User: How does a helical binder grip a surface where greasy and aromatic side chains lie among acidic ones, so that covering the first risks stripping water from the second? The target is a chromo domain-containing protein from rosids, and the binder is a 94-residue minibinder.

Target: MKDLSRDESKRAPITVVTAFDKDVEYILADRVIQKRGVPNYTEYLVKWKGLPDSEVSWERGDTLWQFTEHIQQYKDEDATMTS

Starting binder: QKKAEKLLNKLLKRLEKLRKKLEKKKKKNEKDDKDSEKARRKERILELLETFAKIARRAKRIIRRARGGHYPRKIRRIRRIIRIIKNIIDEIKQ

The predicted pose of the binder on its target:
């Protein structure tokens, strides 16, 4: 008599996933996206560690939840410019 | 710092020259039936050049506004921006 019972494993979905397994080196710029009928959102221009400077990319702030320190550092620098 | 502003002006001129050169090549390739991967790369490069032109213009405004003040973090960031623009220009020329 054979026992062939196997459980399917389900992985819990990751709530938010960054675009790739890469680290932020620093934030270069920000922009606010304004579309009619949609709440405004912010994008940040990201320089990625270990990638060429030509690989910088605009990323939505809500996808950068793992990199709050880099965003806060950028915001602190920007705030001193505006006062 | 007037020296940083002059350097940003030179970089802006080089970015514009590169953008115009790539626009000419893109226009010539519009009739190409080949894979759009080359076209996507050229479009990404053009967008990158425009992005850094905007960043350079903002950096110039920062320098003018910081006139007479001591803002070492802002200056360090501007130097980093200049370095990145130079590297991007060099990468595109290769």
């Amino acid at each position: 008599m054979k026992d062939l019972s196997r459980d399917e494993s389900k992985r819990a979905p990751i709530t938010v996933v960054t675009a790739f397994d890469k680290d932020v080196e620093y934030i270069l710029a920000d922009r606010v996206i304004q579309k009619r009928g949609v709440p405004n959102y912010t994008e940040y221009l990201v320089k990625w560690k270990g990638l060429p400077d030509s690989e910088v990319s605009w990323e939505r702030g809500d996808t950068l939840w793992q990199f709050t320190e880099h965003i806060q550092q950028y915001k602190d620098e920007d705030a001193t410019m505006t006062s | 710092q007037k020296k940083a502003e002059k350097l940003l002006n030179k970089l802006l001129k080089r970015l514009e020259k590169l953008r115009k050169k790539l626009e000419k090549k893109k226009k010539k390739n519009e009739k190409d039936d080949k894979d759009s991967e080359k076209a996507r790369r050229k479009e990404r490069i053009l967008e990158l050049l425009e992005t850094f032109a905007k960043i350079a213009r903002r950096a110039k405004r920062i320098i003018r506004r910081a006139r007479g003040g001591h803002y070492p973090r802002k200056i360090r960031r501007i130097r980093r921006i200049i370095r990145i623009i130079k590297n991007i220009i060099d990468e595109i020329k290769q």

Model: It needs nonpolar contact without stranding charges, and its second and third helices face that surface. All structures and binding effects here are computed, not measured, and may be mistaken. Each trial alters the template, meaning the best design so far.

User: What do the binder replacements Lys60Arg and Lys86Ala do? Neither lysine holds on to the target.

Model: They are predicted to destabilize the complex. The new residues also stay clear of the target, while binder Leu48 loses target Ser54 and binder Phe52 loses target Val56. The contacts don't explain why.

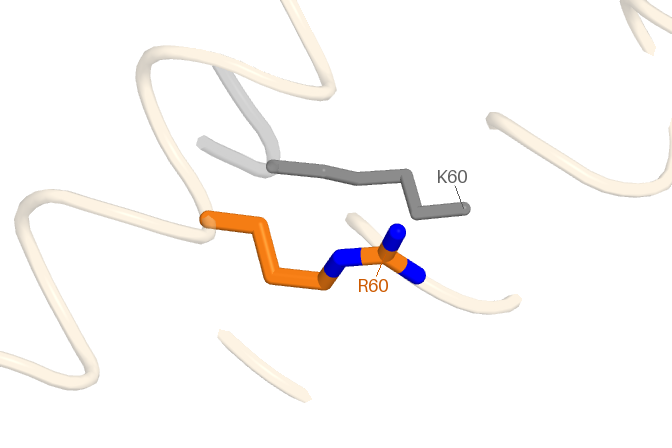
Lys60Arg has no target residue near enough to draw; close-ups show old side chains gray, new ones orange and target residues blue. Each close-up shows one of several predicted models, with close polar atoms joined by dashes; only those that persist from model to model count as bonds in the text.

User: And Ile84Lys with Glu91Lys? Ile84 rests against target Tyr26, Leu28 and Asp53, and Glu91 hydrogen-bonds to target Ser54.

Model: This pair is predicted to destabilize the complex greatly, leaving no reliable binding arrangement. Burying lysine's charge beside Leu28 is plausibly costly, though either replacement could be responsible.

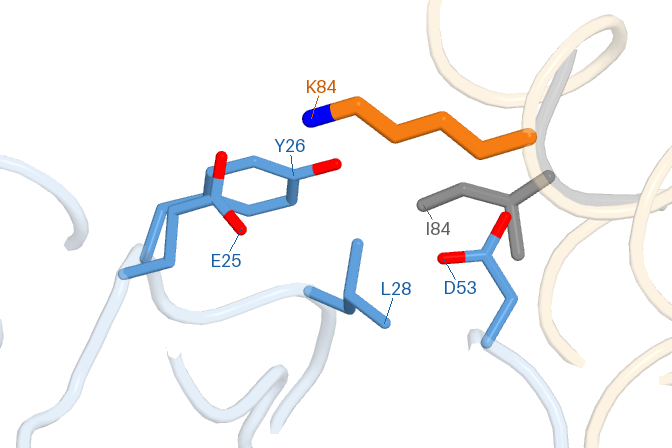
Ile84Lys, overlaid on the template's pose, with target Glu25, Tyr26, Leu28 and Asp53.

User: What about Arg44Gln, Arg58Trp and Glu91Val? Arg44 forms a salt bridge with target Glu55, Arg58 pairs with target Asp30 and Asp78, and Glu91 bonds to Ser54.

Model: Together they are predicted to destabilize the complex. Gln44 lets go, Trp58 only grazes target Asp78 and Met81, and Val91 leans on Ser54 without the hydrogen bond. An indole cannot balance the aspartates' charge, which may contribute.

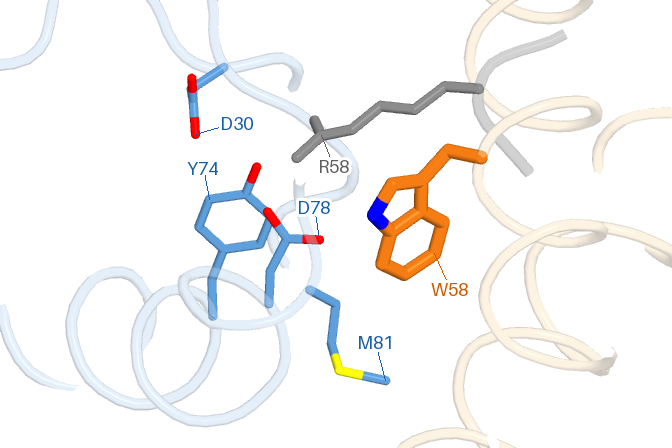
Arg58Trp with target Asp30, Tyr74, Asp78 and Met81.

User: How do Arg19Lys and Ile84Val fare? Arg19 lies off the interface, and Ile84 meets target Tyr26, Leu28 and Asp53.

Model: The predicted stability of the complex is essentially unchanged, so the template stays. Valine keeps the same partners, and binder Arg80 now reaches Leu28, perhaps making up for the lost carbon.

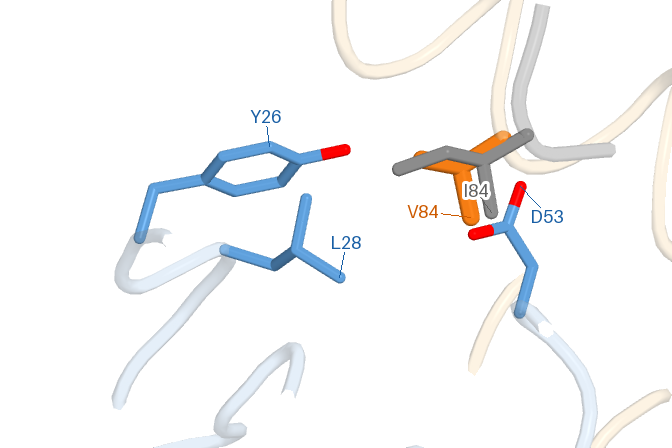
Ile84Val with target Tyr26, Leu28 and Asp53.

User: Take Phe52Ile with Ile88Gln. Phe52 nestles among target Leu28, Leu45 and Val56, and Ile88 lies against target Asp53.

Model: A large destabilization of the complex is predicted, and the binder's placement becomes uncertain. Isoleucine may fail to fill the ring's space, and glutamine makes position 88 polar, but their effects can't be separated.

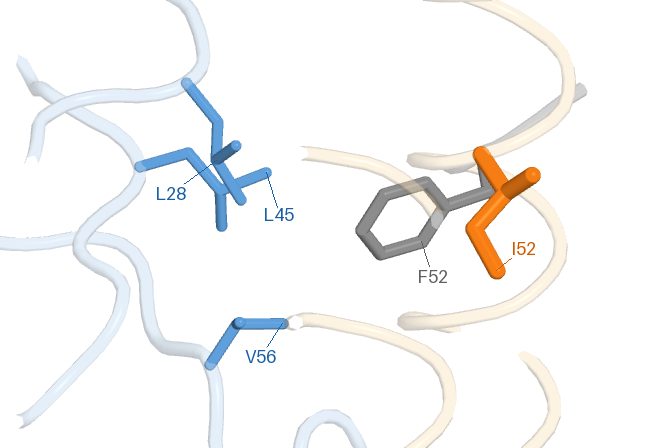
Phe52Ile, superimposed on the template's pose, with target Leu28, Leu45 and Val56.

User: What of Arg44Gln with Lys74Met? Arg44 pairs with target Glu55, while Lys74 lies along target Thr80 and Met81, hydrogen-bonding to the Thr80 backbone.

Model: These are predicted to stabilize the complex, and both enter the template. Gln44 makes no lasting contact, and Met74 keeps only Met81, a nonpolar neighbor that probably suits it. The binder also shifts: its Arg41 bonds to the target's Ser54 backbone, its Glu47 pairs with target Arg31, and its Leu48 trades target Ser54 for Leu45. That repositioning may matter too.

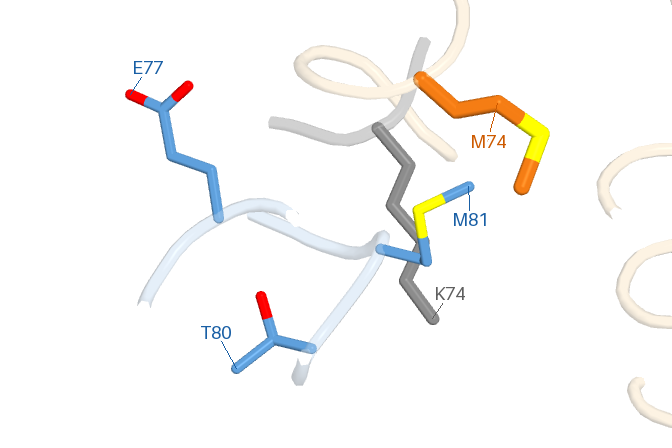
Lys74Met with target Glu77, Thr80 and Met81.

User: And Arg73Gln with Met74Ile? Arg73 rests on target Glu77, and Met74 on target Met81.

Model: They are predicted to leave the complex about as stable, and neither is kept. Both contacts survive, and Gln73 adds a hydrogen bond to target Thr80. Met81 seems to accept either nonpolar partner.

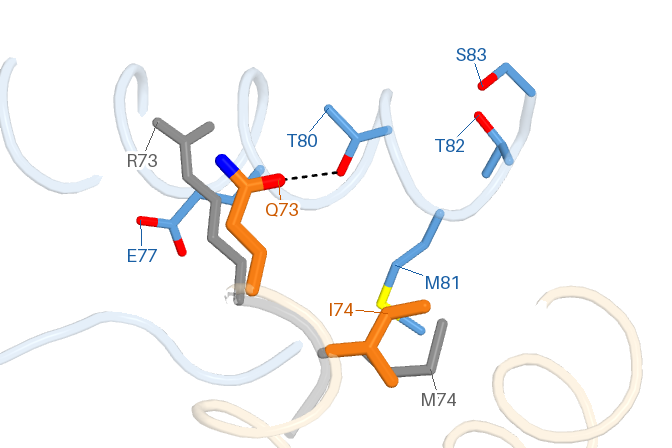
Arg73Gln and Met74Ile with target Glu77, Thr80, Met81, Thr82 and Ser83.

User: How about Arg83Asn and Ile88Asn? Arg83 makes a salt bridge with target Asp53, and Ile88 now sits against target Ser54.

Model: The prediction is that they strongly destabilize the complex. Asn83 hardly reaches Asp53, while Asn88 bonds to its backbone and stays beside Ser54. The new hydrogen bonding apparently cannot repay a lost charge pair and a lost nonpolar side chain.

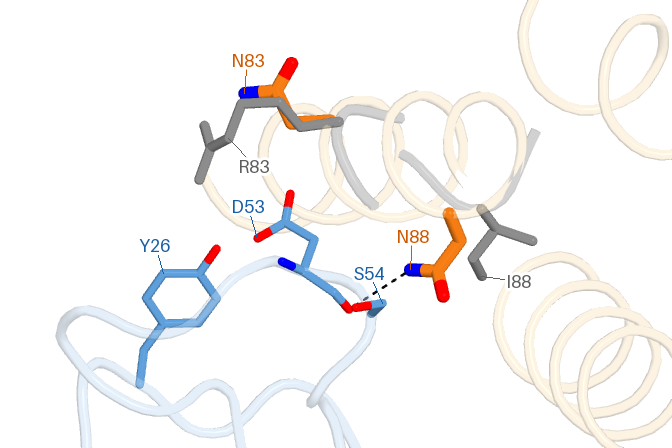
Ile88Asn and Arg83Asn with target Tyr26, Asp53 and Ser54.

User: What happens with Leu48Ile and Arg73Gln? Leu48 covers target Leu45 and Val56, and Arg73 touches target Glu77.

Model: That combination is predicted to destabilize the complex. Ile48 keeps its partners and adds target Trp58, Gln73 merely brushes target Thr80, and binder Arg80 and Ile81 leave target Leu28. Since Gln73 is tolerated in an earlier trial, I suspect isoleucine, whose branch near the backbone may alter how the helix sits.

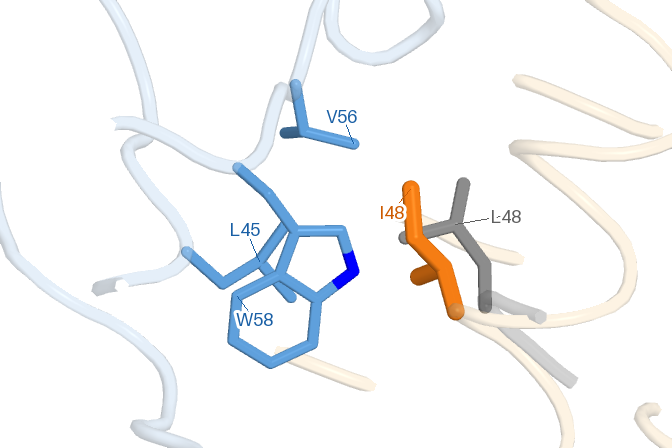
Leu48Ile with target Leu45, Val56 and Trp58.

User: And Ile62Ala with Arg73Gln? Ile62 contacts target Met81, and Arg73 target Glu77.

Model: Here the replacements are predicted to stabilize the complex, and both are carried forward. Ala62 and Gln73 retain the same partners, so the contacts offer no clear reason. Smaller side chains might fit more easily against this target helix.

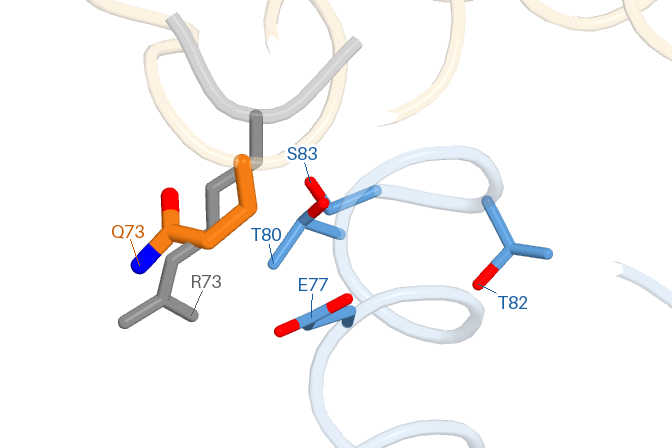
Arg73Gln with target Glu77, Thr80, Thr82 and Ser83.

User: What do Arg65His and Arg80Gln do? Arg65 skims target Met81, Thr82 and Ser83, and Arg80 lies on target Tyr26.

Model: They are expected to destabilize the complex. His65 loses touch and Gln80 stays on Tyr26, while binder Arg77 loses target Met81 and its bond to the Leu28 backbone. Arginine's reach and charge may suit this acidic, aromatic surface better.

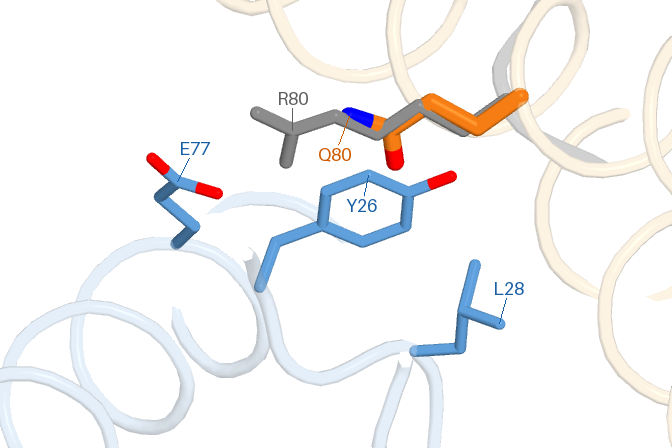
Arg80Gln with target Tyr26, Leu28 and Glu77.

User: Consider Leu48Ile with Ile84Val. Leu48 touches target Leu45 and Val56, and Ile84 target Leu28, Asp53 and Val56.

Model: The complex is predicted to be destabilized severely. Val84 keeps its partners, but Ile48 loses Val56. Valine is tolerated in the starting design, so perhaps it becomes costly when position 48 also changes, loosening the fit around Val56 from both sides.

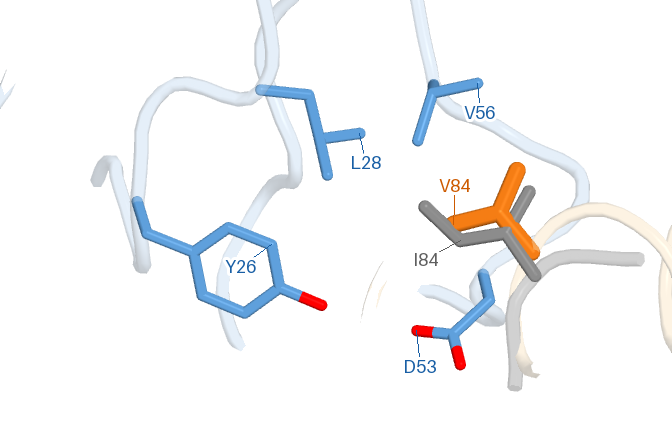
Ile84Val with target Tyr26, Leu28, Asp53 and Val56.

User: And Phe52Ile with Met74Ile? Phe52 sits against target Leu45, and Met74 against target Met81.

Model: These are predicted to destabilize the complex by a wide margin. Ile74 still meets Met81, but Ile52 falls out of contact. Because Ile74 is accepted earlier and both trials with Ile52 fare badly, the missing ring is the likelier cause.

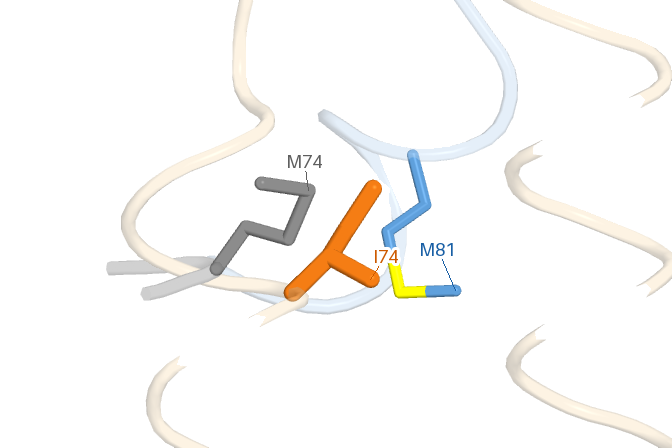
Met74Ile with target Met81.

User: What about Leu48Ala and Glu91Asp? Leu48 spans target Leu45 and Val56, while Glu91 only just reaches target Ser54.

Model: Destabilization of the complex is the predicted result. Asp91 hydrogen-bonds to Ser54, but Ala48 retains only Leu45. A methyl group probably leaves this nonpolar patch underfilled, though aspartate may share the blame.

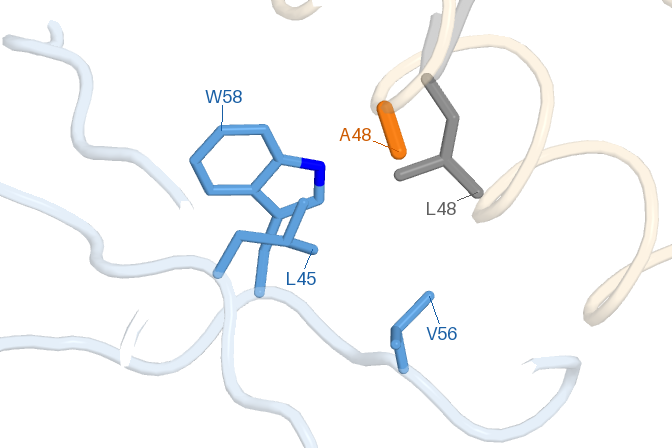
Leu48Ala with target Leu45, Val56 and Trp58.

User: How do Glu47Ile and Arg77Phe fare? Glu47 pairs with target Arg31. Arg77 pairs with target Asp78, hydrogen-bonds to Tyr74 and the Leu28 backbone, and touches Met81.

Model: Little change in the complex's stability is predicted, and the template stands. Ile47 disengages, while Phe77 settles against target Tyr74, Glu77 and Met81. Aromatic packing may offset the lost polar bonds.

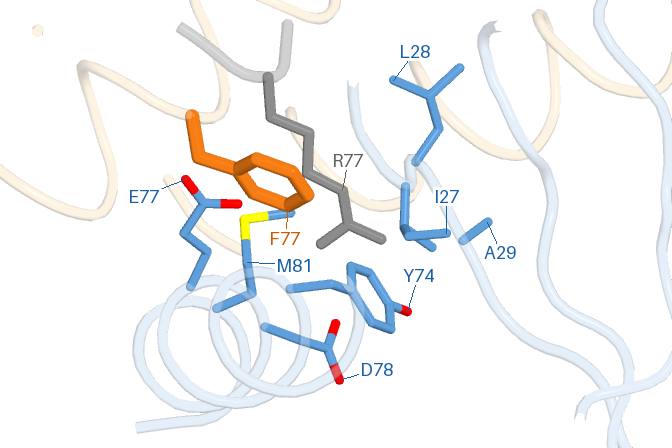
Arg77Phe with target Ile27, Leu28, Ala29, Tyr74, Glu77, Asp78 and Met81.

User: What of Lys25Leu, Glu37Ala and His70Ala? None of the old residues has a lasting hold on the target.

Model: The set is predicted to stabilize the complex and joins the template. Leu25 and Ala37 remain off the interface, Ala70 grazes target Thr80, and binder Arg67 now touches target Ser83 and bonds to its backbone. Binder Glu91, however, nears the like-charged target Glu55. Leucine and alanine favor helices and may steady the binder, but no one replacement can be credited.

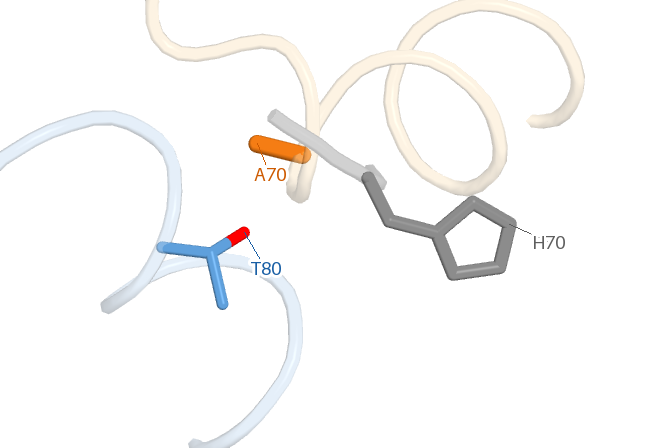
His70Ala, with the old binder overlaid on the new pose, and target Thr80.

User: And Thr51Ile with Ile81Leu? Thr51 rests on target Trp58, and Ile81 on target Leu28.

Model: They are predicted to destabilize the complex. Ile51 adds target Ala29 and Leu81 keeps Leu28, but binder Leu48 loses target Leu45 and Val56, and binder Phe52 loses Leu28. The altered shapes may pry those neighbors away.

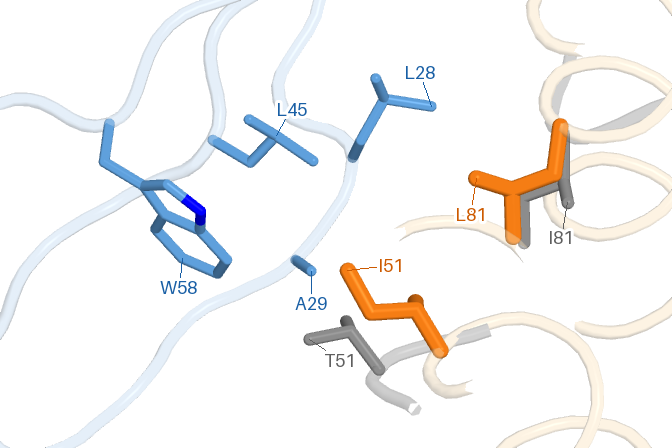
Thr51Ile and Ile81Leu with target Leu28, Ala29, Leu45 and Trp58.

User: Which design is best overall?

Model: The template carrying Lys25Leu, Glu37Ala, Arg44Gln, Ile62Ala, His70Ala, Arg73Gln and Lys74Met. Its complex is predicted to be far more stable than the starting one, with a confidently modelled interface.

Its sequence: QKKAEKLLNKLLKRLEKLRKKLEKLKKKNEKDDKDSAKARRKEQILELLETFAKIARRAKRAIRRARGGAYPQMIRRIRRIIRIIKNIIDEIKQ

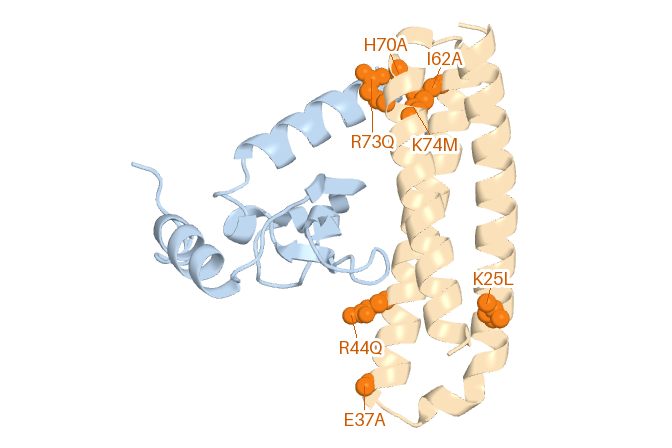
The final complex, with the target pale blue, the binder pale orange and side chains that differ from the start as orange spheres.

User: So what does this target want from a binder?

Model: The predictions favor a closely fitted nonpolar center over target Leu28, Leu45 and Val56: leucine at binder position 48, phenylalanine at 52, and isoleucine at 81 and 84. Beside these, they favor Thr51 against target Trp58 and Ile88 against target Ser54.

Around that center, they favor binder Arg58 and Arg83 paired with target Asp78 and Asp53, and binder Arg80 over target Tyr26. Binder position 77 accepts arginine or, alongside Ile47, phenylalanine. Near target Met81, methionine or isoleucine suits position 74, and alanine fits at 62.

They argue against isoleucine at 48 or 52, alanine at 48, lysine at 84 and polar amides at 88. Each of those comes with other replacements, so these are inferences, but the pattern suggests that extra hydrogen bonds do not compensate for a poorly fitted center.